# Minibinder substitutions against zebrafish Ly6/PLAUR domain-containing protein 6

The target is the UPAR/Ly6 domain of Ly6/PLAUR domain-containing protein 6 from Danio rerio.

Target sequence: FKCFTCEDAPDNYECNRWAPDLYCPRESRYCYTHHKMSWDGNTVSVTKRCVPLEDCLQTGCSDIDHEGNRVCTACCEGNICNLPLPRNETDAIFS

Starting binder: QSYLEGMSEEELERYIEYVVDKYGRTDERRFFEYMERLALSPSEFYRDLYRRIIERRIERRDEERRRRAQ

This is the structural model for those sequences.
Amino acid sequence: FKCFTCEDAPDNYECNRWAPDLYCPRESRYCYTHHKMSWDGNTVSVTKRCVPLEDCLQTGCSDIDHEGNRVCTACCEGNICNLPLPRNETDAIFS
Amino acid sequence: QSYLEGMSEEELERYIEYVVDKYGRTDERRFFEYMERLALSPSEFYRDLYRRIIERRIERRDEERRRRAQ
């Protein structure tokens, strides 16, 4: 299976546009998304990876500084399942 | 929309090609915005549809890369 992958992309489009070239390693069963947002809800950074289960045990959202910036992380099982960004506790889940 | 669920498999395959051709070549940003809306759908039909569209886009990219390498 494949996941969308990128490191520190400025938005979801820049992350997704390069569409996956490679299959995930056998040990990585999930697609992962790390979405950093500014206080006003704008995307600051997107990182997507193939990951093993242990990287998916702490999905959710957390505040990261005094400026109100926050991070949401999500995992999913399924080919290319990590196209959308988690933005709140409802979608920052392990699915 | 809901009329897509009523399409035959052949009609749906043509729709997939149309989306890949139209959006993927003329407005890549709108293409991925559409994919994101499908991926967030509560309907398994639409979530499957976006995966088929993305898979087809990848397949055409790989075909193009092979032609250029020859």

All structures and binding effects here are computed predictions, not experimental measurements.

## Mutant 1

Following Arg51 to Gln, the binder is predicted to bind more tightly than the starting design. On binder helix 4, Arg51 rests against target Ile80. Glutamine keeps that contact and hydrogen-bonds to the backbone and side chain of target Asn79, which probably explains the gain. This mutant becomes the incumbent, the design on which further substitutions are made.

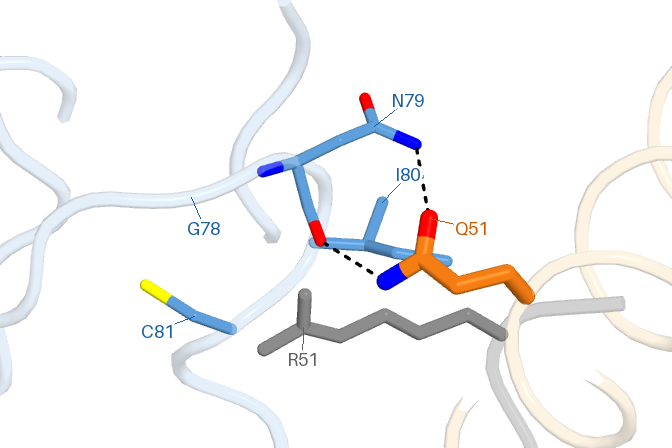
Arg51 to Gln, with the old side chain gray, the new one orange and target residues, including Asn79 and Ile80, blue. The close-ups each come from a single predicted structure, whose polar contacts are dashed; only those that persist from model to model count as bonds in the text.

## Mutant 2

The variant with Val19 to Tyr, Ile58 to Trp and Asp62 to Glu is predicted to perform far better than the incumbent. On helix 4, Ile58 only grazes the target, whereas tryptophan lies against target Lys2, Phe4, Pro20, Asp21 and Ile80 and hydrogen-bonds to the Ala19 backbone. Binder Asp62 sits near the like charge of target Asp21; Glu62 has no steady contact, nor does either residue at binder position 19. The broad indole ring plausibly contributes most, though this mutant cannot separate the effects. All three substitutions carry forward.

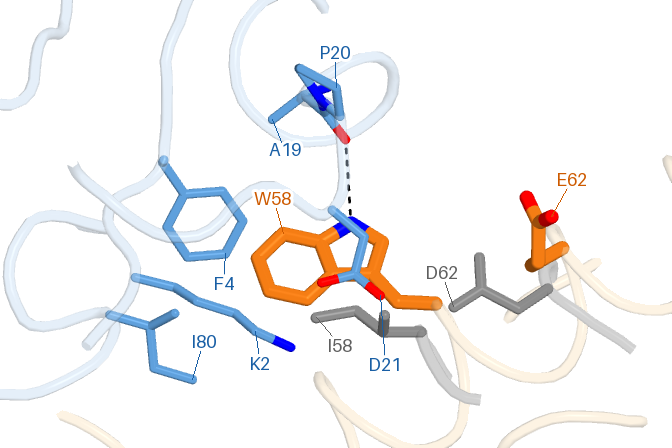
Ile58 to Trp and Asp62 to Glu beside target Lys2, Phe4, Ala19, Pro20, Asp21 and Ile80.

## Mutant 3

The form with Met35 to Trp, Glu36 to Trp and Leu40 to Val performs far worse than the incumbent in the model. The original helix 3 residues lie by target Leu83 and Pro84. Two tryptophans may be too bulky there, but the mutant cannot be placed reliably, so the cause is uncertain.

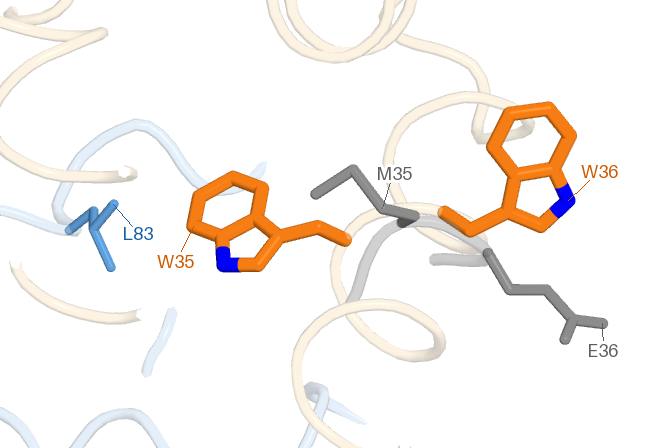
Glu36 to Trp and Met35 to Trp near target Leu83, with the old binder overlaid on the new pose.

## Mutant 4

For Trp58 to Tyr, predicted binding is about unchanged relative to the incumbent. Of tryptophan's contacts, tyrosine retains only target Asp21, while binder Gln51 gains contacts with target Asn79. Another large aromatic ring apparently suffices, although the reduced contacts do not show why. Trp58 stays.

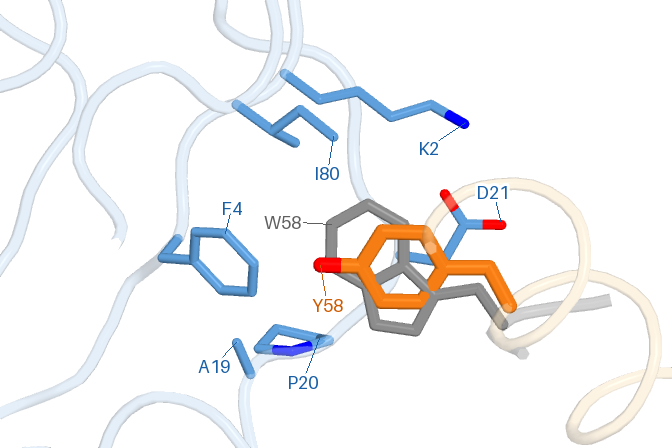
Trp58 to Tyr among target Lys2, Phe4, Asp21 and Ile80.

## Mutant 5

Following Glu28 to Tyr, Tyr50 to Glu and Gln51 to Ala, the binder is expected to bind far less tightly. In the incumbent, Glu28 forms a salt bridge with target Arg17, Tyr50 hydrogen-bonds to the target Ile80 backbone and covers Ile80 and Leu83, and Gln51 also touches Ile80. No dependable complex emerges, and no single substitution can be blamed.

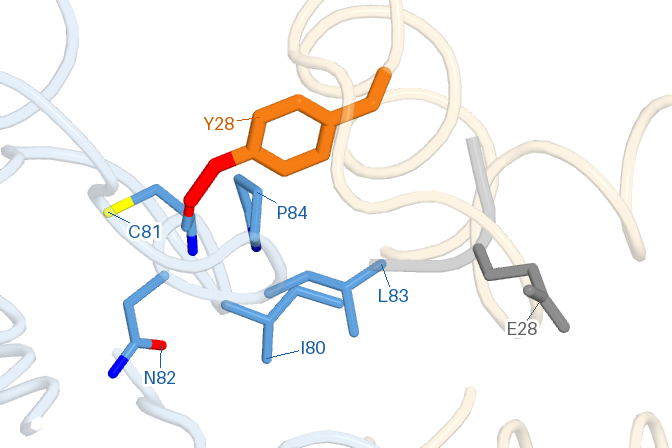
Glu28 to Tyr with target Ile80 through Pro84, the old binder superposed on the new pose.

## Mutant 6

The Gln51 to Thr variant is predicted to perform on par with the incumbent. Both side chains touch target Ile80, suggesting that a smaller neutral polar residue also suits this spot. Gln51 is retained.

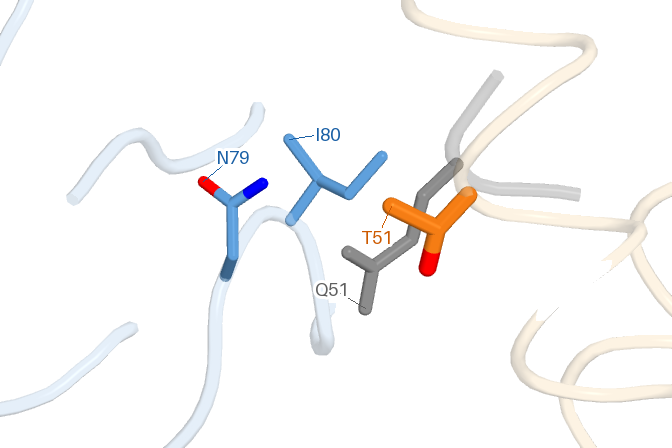
Gln51 to Thr beside target Asn79 and Ile80.

## Mutant 7

The Trp58 to Ile form performs far worse than the incumbent in the calculation, with no trustworthy binding arrangement. This lone reversion shows that tryptophan matters to the gain in mutant 2. Isoleucine presumably lacks the reach and flat face to span the target surface from Phe4 to Asp21.

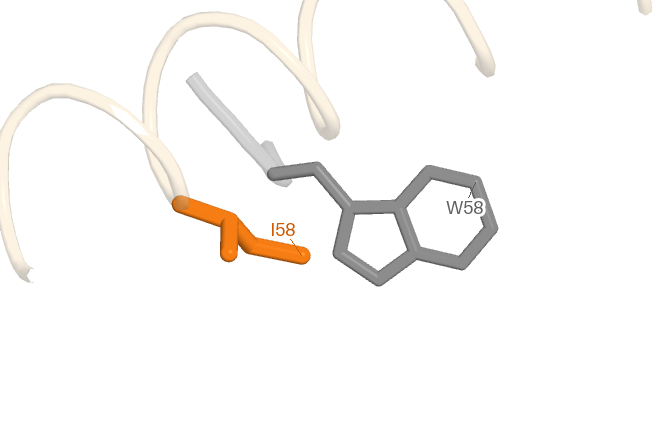
Trp58 to Ile, with the old binder overlaid on the new pose.

## Mutant 8

For Arg57 to Tyr, modelled binding deteriorates relative to the incumbent. Arg57, on helix 4, hydrogen-bonds to the backbone of target Arg17, which tyrosine merely brushes here. That lost bond may account for the decline, along with binder Trp58 losing touch with target Pro20.

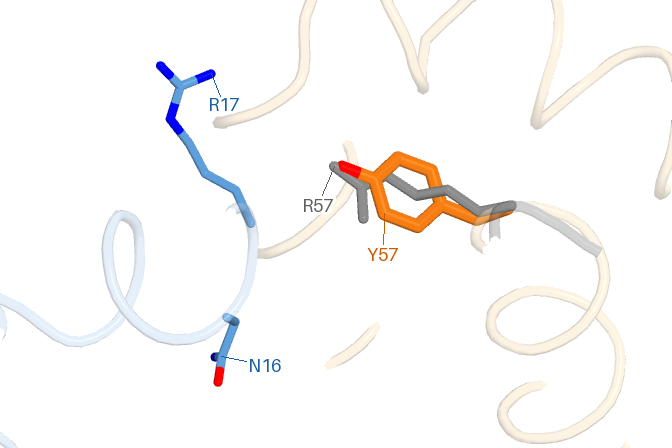
Arg57 to Tyr beside target Asn16 and Arg17.

## Mutant 9

Following Tyr3 to Phe, Glu28 to Tyr and Trp58 to Val, the binder is predicted to bind far less tightly, and its placement is uncertain. Binder Tyr3, on helix 1, has no steady target contact. The likelier causes are removal of the Trp58 ring and of the charge that pairs with target Arg17.

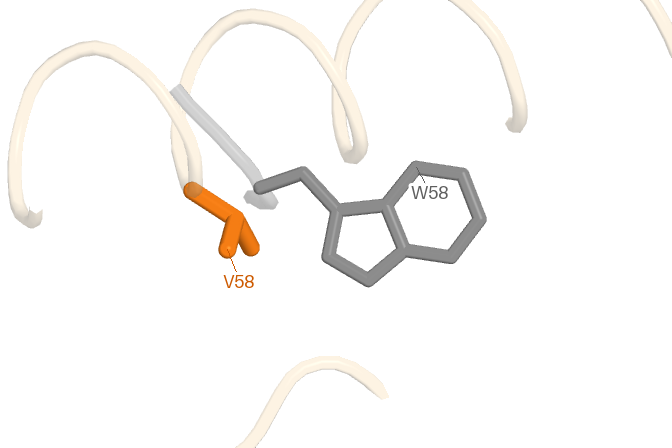
Trp58 to Val, with the old binder superposed on the new pose.

## Mutant 10

The variant with Tyr19 to Phe, Ile53 to Met and Trp58 to Ile is computed to perform far worse than the incumbent. Binder positions 19 and 53 make no lasting contact before or after. Ile58 reaches only target Ala19 and Pro20, leaving Lys2, Phe4, Asp21 and Ile80, a loss consistent with mutant 7.

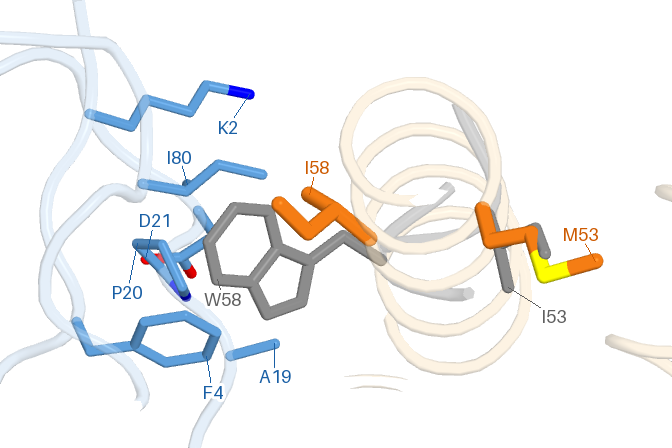
Trp58 to Ile and Ile53 to Met with target Phe4, Ala19, Pro20 and Ile80.

## Mutant 11

The form with Thr26 to Ser, Ile53 to Met and Arg57 to Tyr performs slightly better than the incumbent in the model. Binder positions 26 and 53 have no steady target contact. Unlike in mutant 8, Tyr57 preserves the hydrogen bond to the target Arg17 backbone, and binder Gln51 regains one to target Asn79. Since Tyr57 alone is unfavorable, its companions may help it seat, though the contacts do not show how. This mutant becomes the incumbent.

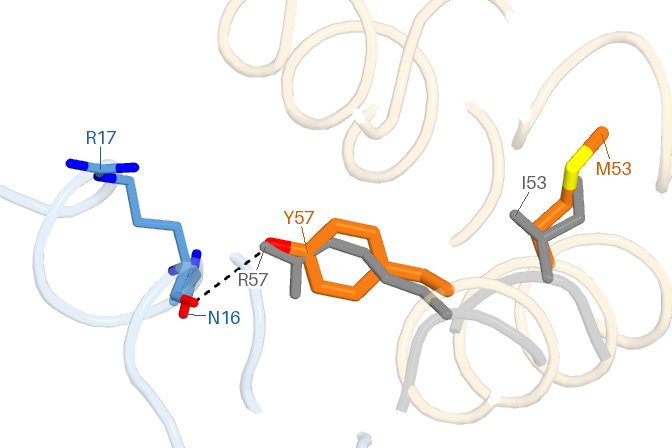
Arg57 to Tyr and Ile53 to Met with target Asn16 and Arg17.

## Mutant 12

For Glu36 to Phe, Trp58 to His and Arg61 to Phe, predicted binding deteriorates sharply. The incumbent's Glu36 touches target Pro84, and its Arg61 hydrogen-bonds to the backbone of target Arg17 and Ala19. A phenyl ring cannot make those bonds, and histidine offers less surface than tryptophan. Without a reliable complex, these explanations remain tentative.

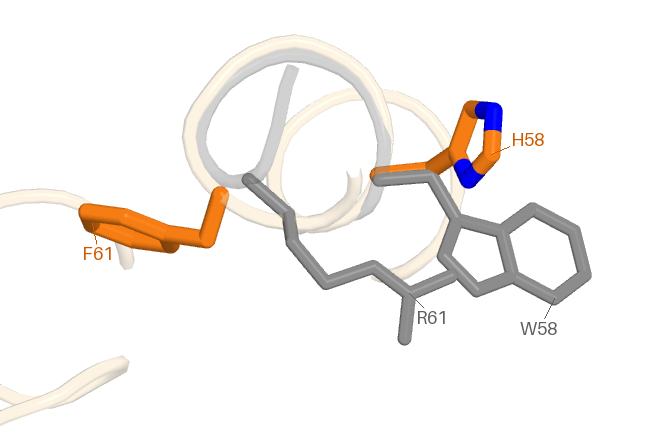
Trp58 to His and Arg61 to Phe, with the old binder overlaid on the new pose.

## Mutant 13

Following Glu36 to Pro, Glu55 to Gln and Tyr57 to Trp, the binder is expected to bind less tightly. Gln55 trades a salt bridge with target Lys2 and a like-charge approach to target Asp21 for hydrogen bonds to both. Trp57 leans on target Arg17 without the backbone bond. Position 36 shifts from target Pro84 to Leu83, and proline may distort helix 3. The individual effects are unresolved.

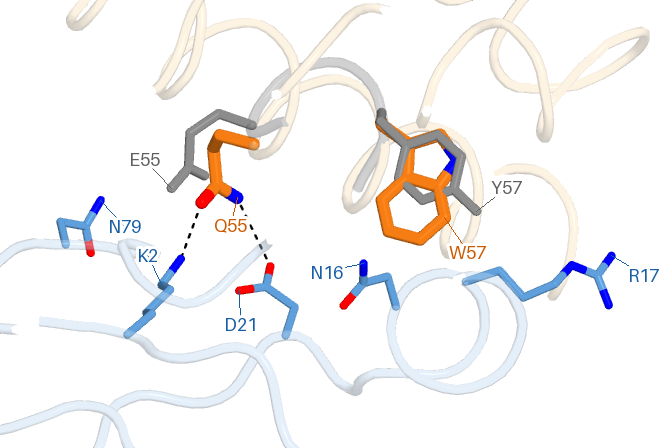
Glu55 to Gln and Tyr57 to Trp with target Lys2, Arg17 and Asp21.

## Mutant 14

The Phe32 to Tyr variant is predicted to perform far worse than the incumbent. Phe32, on helix 3, nestles among target Tyr13, Asn16, Arg17 and Leu83. Tyrosine keeps these, adding target Phe4 and a hydrogen bond to the Asn16 backbone, so its own contacts do not explain the drop. Burying a hydroxyl may be costly or may displace neighbors: binder Ile54 loses target Phe4.

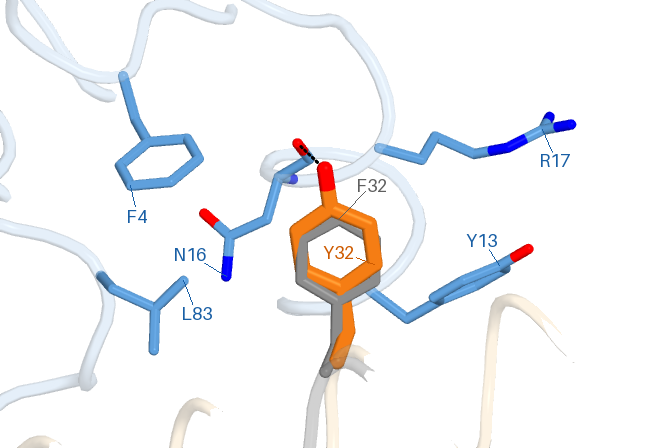
Phe32 to Tyr among target Phe4, Tyr13, Asn16, Arg17 and Leu83.

## Mutant 15

The Glu28 to Tyr form performs worse than the incumbent in the calculation. On helix 3, glutamate touches target Tyr13 and forms a salt bridge with target Arg17. Tyrosine simply lies against Arg17, suggesting that ring contact does not make up for the complementary charge.

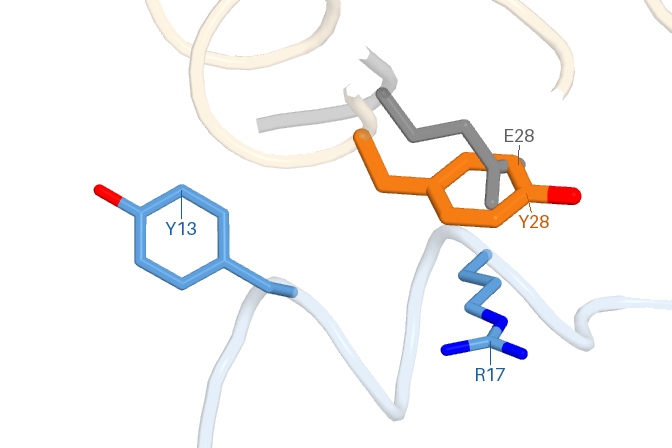
Glu28 to Tyr beside target Tyr13 and Arg17.

## Mutant 16

For Arg61 to Asp, computed binding deteriorates relative to the incumbent. Arginine reaches from helix 4 to the backbone of target Arg17 and Ala19, while aspartate makes no lasting contact. The likely reason is that a short carboxylate cannot donate hydrogen bonds to backbone carbonyls.

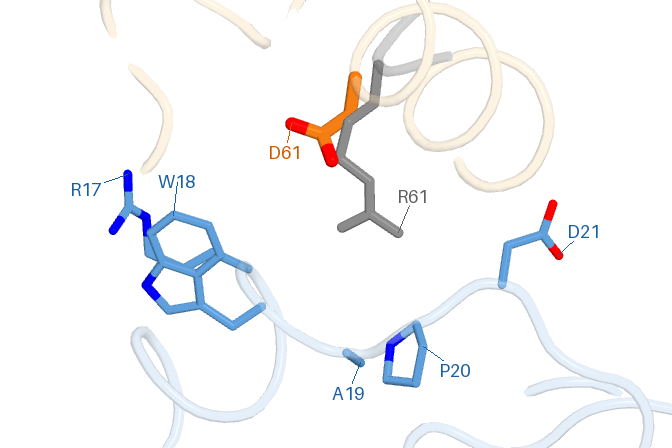
Arg61 to Asp with target Arg17 through Asp21.

## Mutant 17

Following Gln51 to Arg, Tyr57 to Trp and Trp58 to Ile, the binder is predicted to bind far less tightly. Arg51 forfeits the hydrogen bonds to target Asn79, Trp57 loses the one to target Arg17, and Ile58 touches only target Pro20. Binder Glu28 also loses its salt bridge. Mutants 1 and 7 suggest that both reversions contribute.

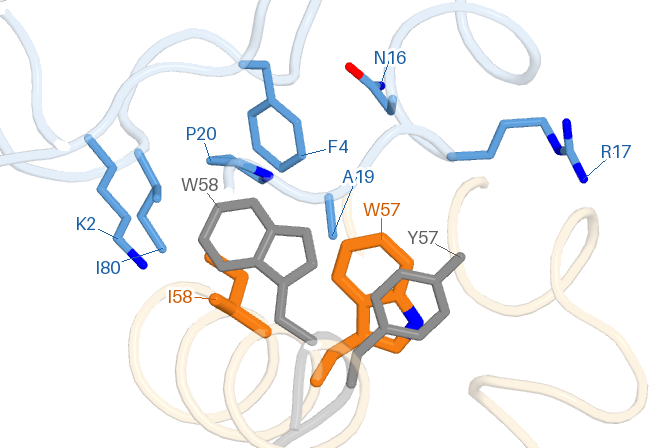
Trp58 to Ile and Tyr57 to Trp with target Arg17, Ala19 and Pro20.

## Mutant 18

The variant with Glu36 to Trp, Trp58 to Glu and Arg61 to Tyr is modelled as performing far worse than the incumbent, with no credible docked arrangement. It gives up the Trp58 ring and the Arg61 guanidinium while adding bulk near target Pro84. Glu58 might also repel target Asp21.

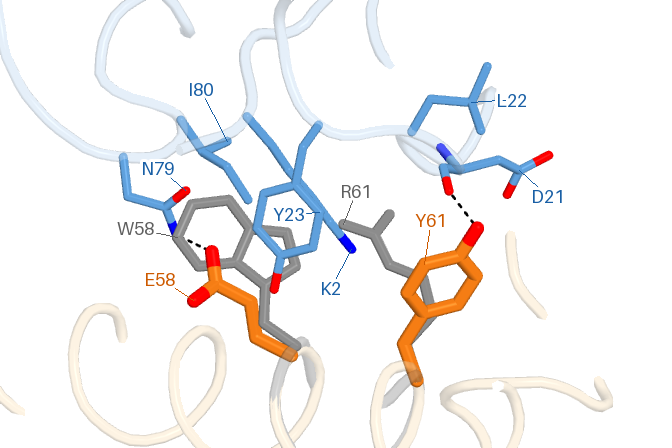
Trp58 to Glu and Arg61 to Tyr with target Lys2, Asp21 and Ile80, the old binder overlaid on the new pose.

## Mutant 19

The form with Arg14 to Glu, Trp58 to Ile and Glu62 to Asp performs far worse than the incumbent in the model. Binder position 14, on helix 2, has no steady contact either way. Ile58 reaches only target Ala19 and Pro20, and Asp62 again approaches the like charge of target Asp21. Given mutant 7, the missing ring is probably the main cost.

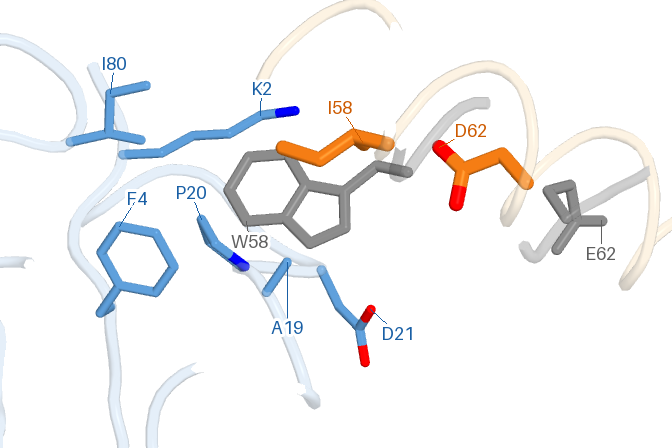
Trp58 to Ile and Glu62 to Asp with target Ala19, Pro20 and Asp21.

## What the target wants

The best design is mutant 11, predicted to bind far better than the start. It carries Tyr19, Ser26, Gln51, Met53, Tyr57, Trp58 and Glu62.

Final binder: QSYLEGMSEEELERYIEYYVDKYGRSDERRFFEYMERLALSPSEFYRDLYQRMIERYWERREEERRRRAQ

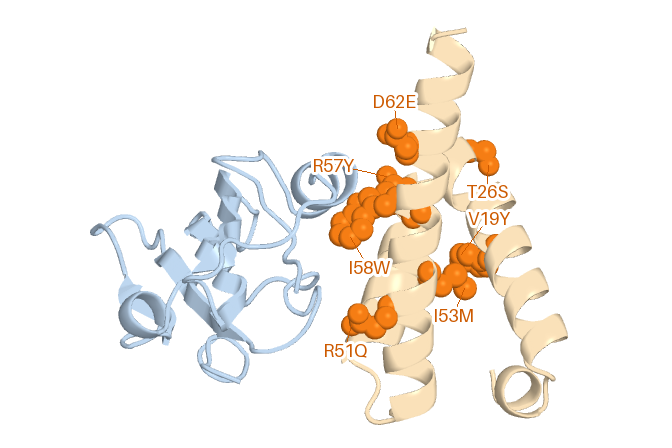
The final complex, with the target pale blue, the binder pale orange and side chains that differ from the start as orange spheres.

The predictions favor an interface carried by binder helices 3 and 4. On helix 3, they favor an acid at 28 to pair with target Arg17, and phenylalanine at 32 against target Tyr13 and Leu83. Binder Glu36 and Leu40 meet target Pro84, while Tyr50 and Ile54 on helix 4 cover target Ile80, though none of these four is tested alone.

On helix 4, the clearest preference is a large aromatic at 58, tryptophan or tyrosine, by target Asp21. The predictions also favor a neutral polar residue at 51, glutamine or threonine, and side chains that hydrogen-bond to the target backbone at Arg17 and Ala19: arginine at 61, and arginine or, in the right context, tyrosine at 57.

They disfavor isoleucine at 58, tyrosine at 28 or 32, arginine at 51 and aspartate at 61. Bulky rings or proline at 36 also look risky, although that evidence comes only from combined substitutions.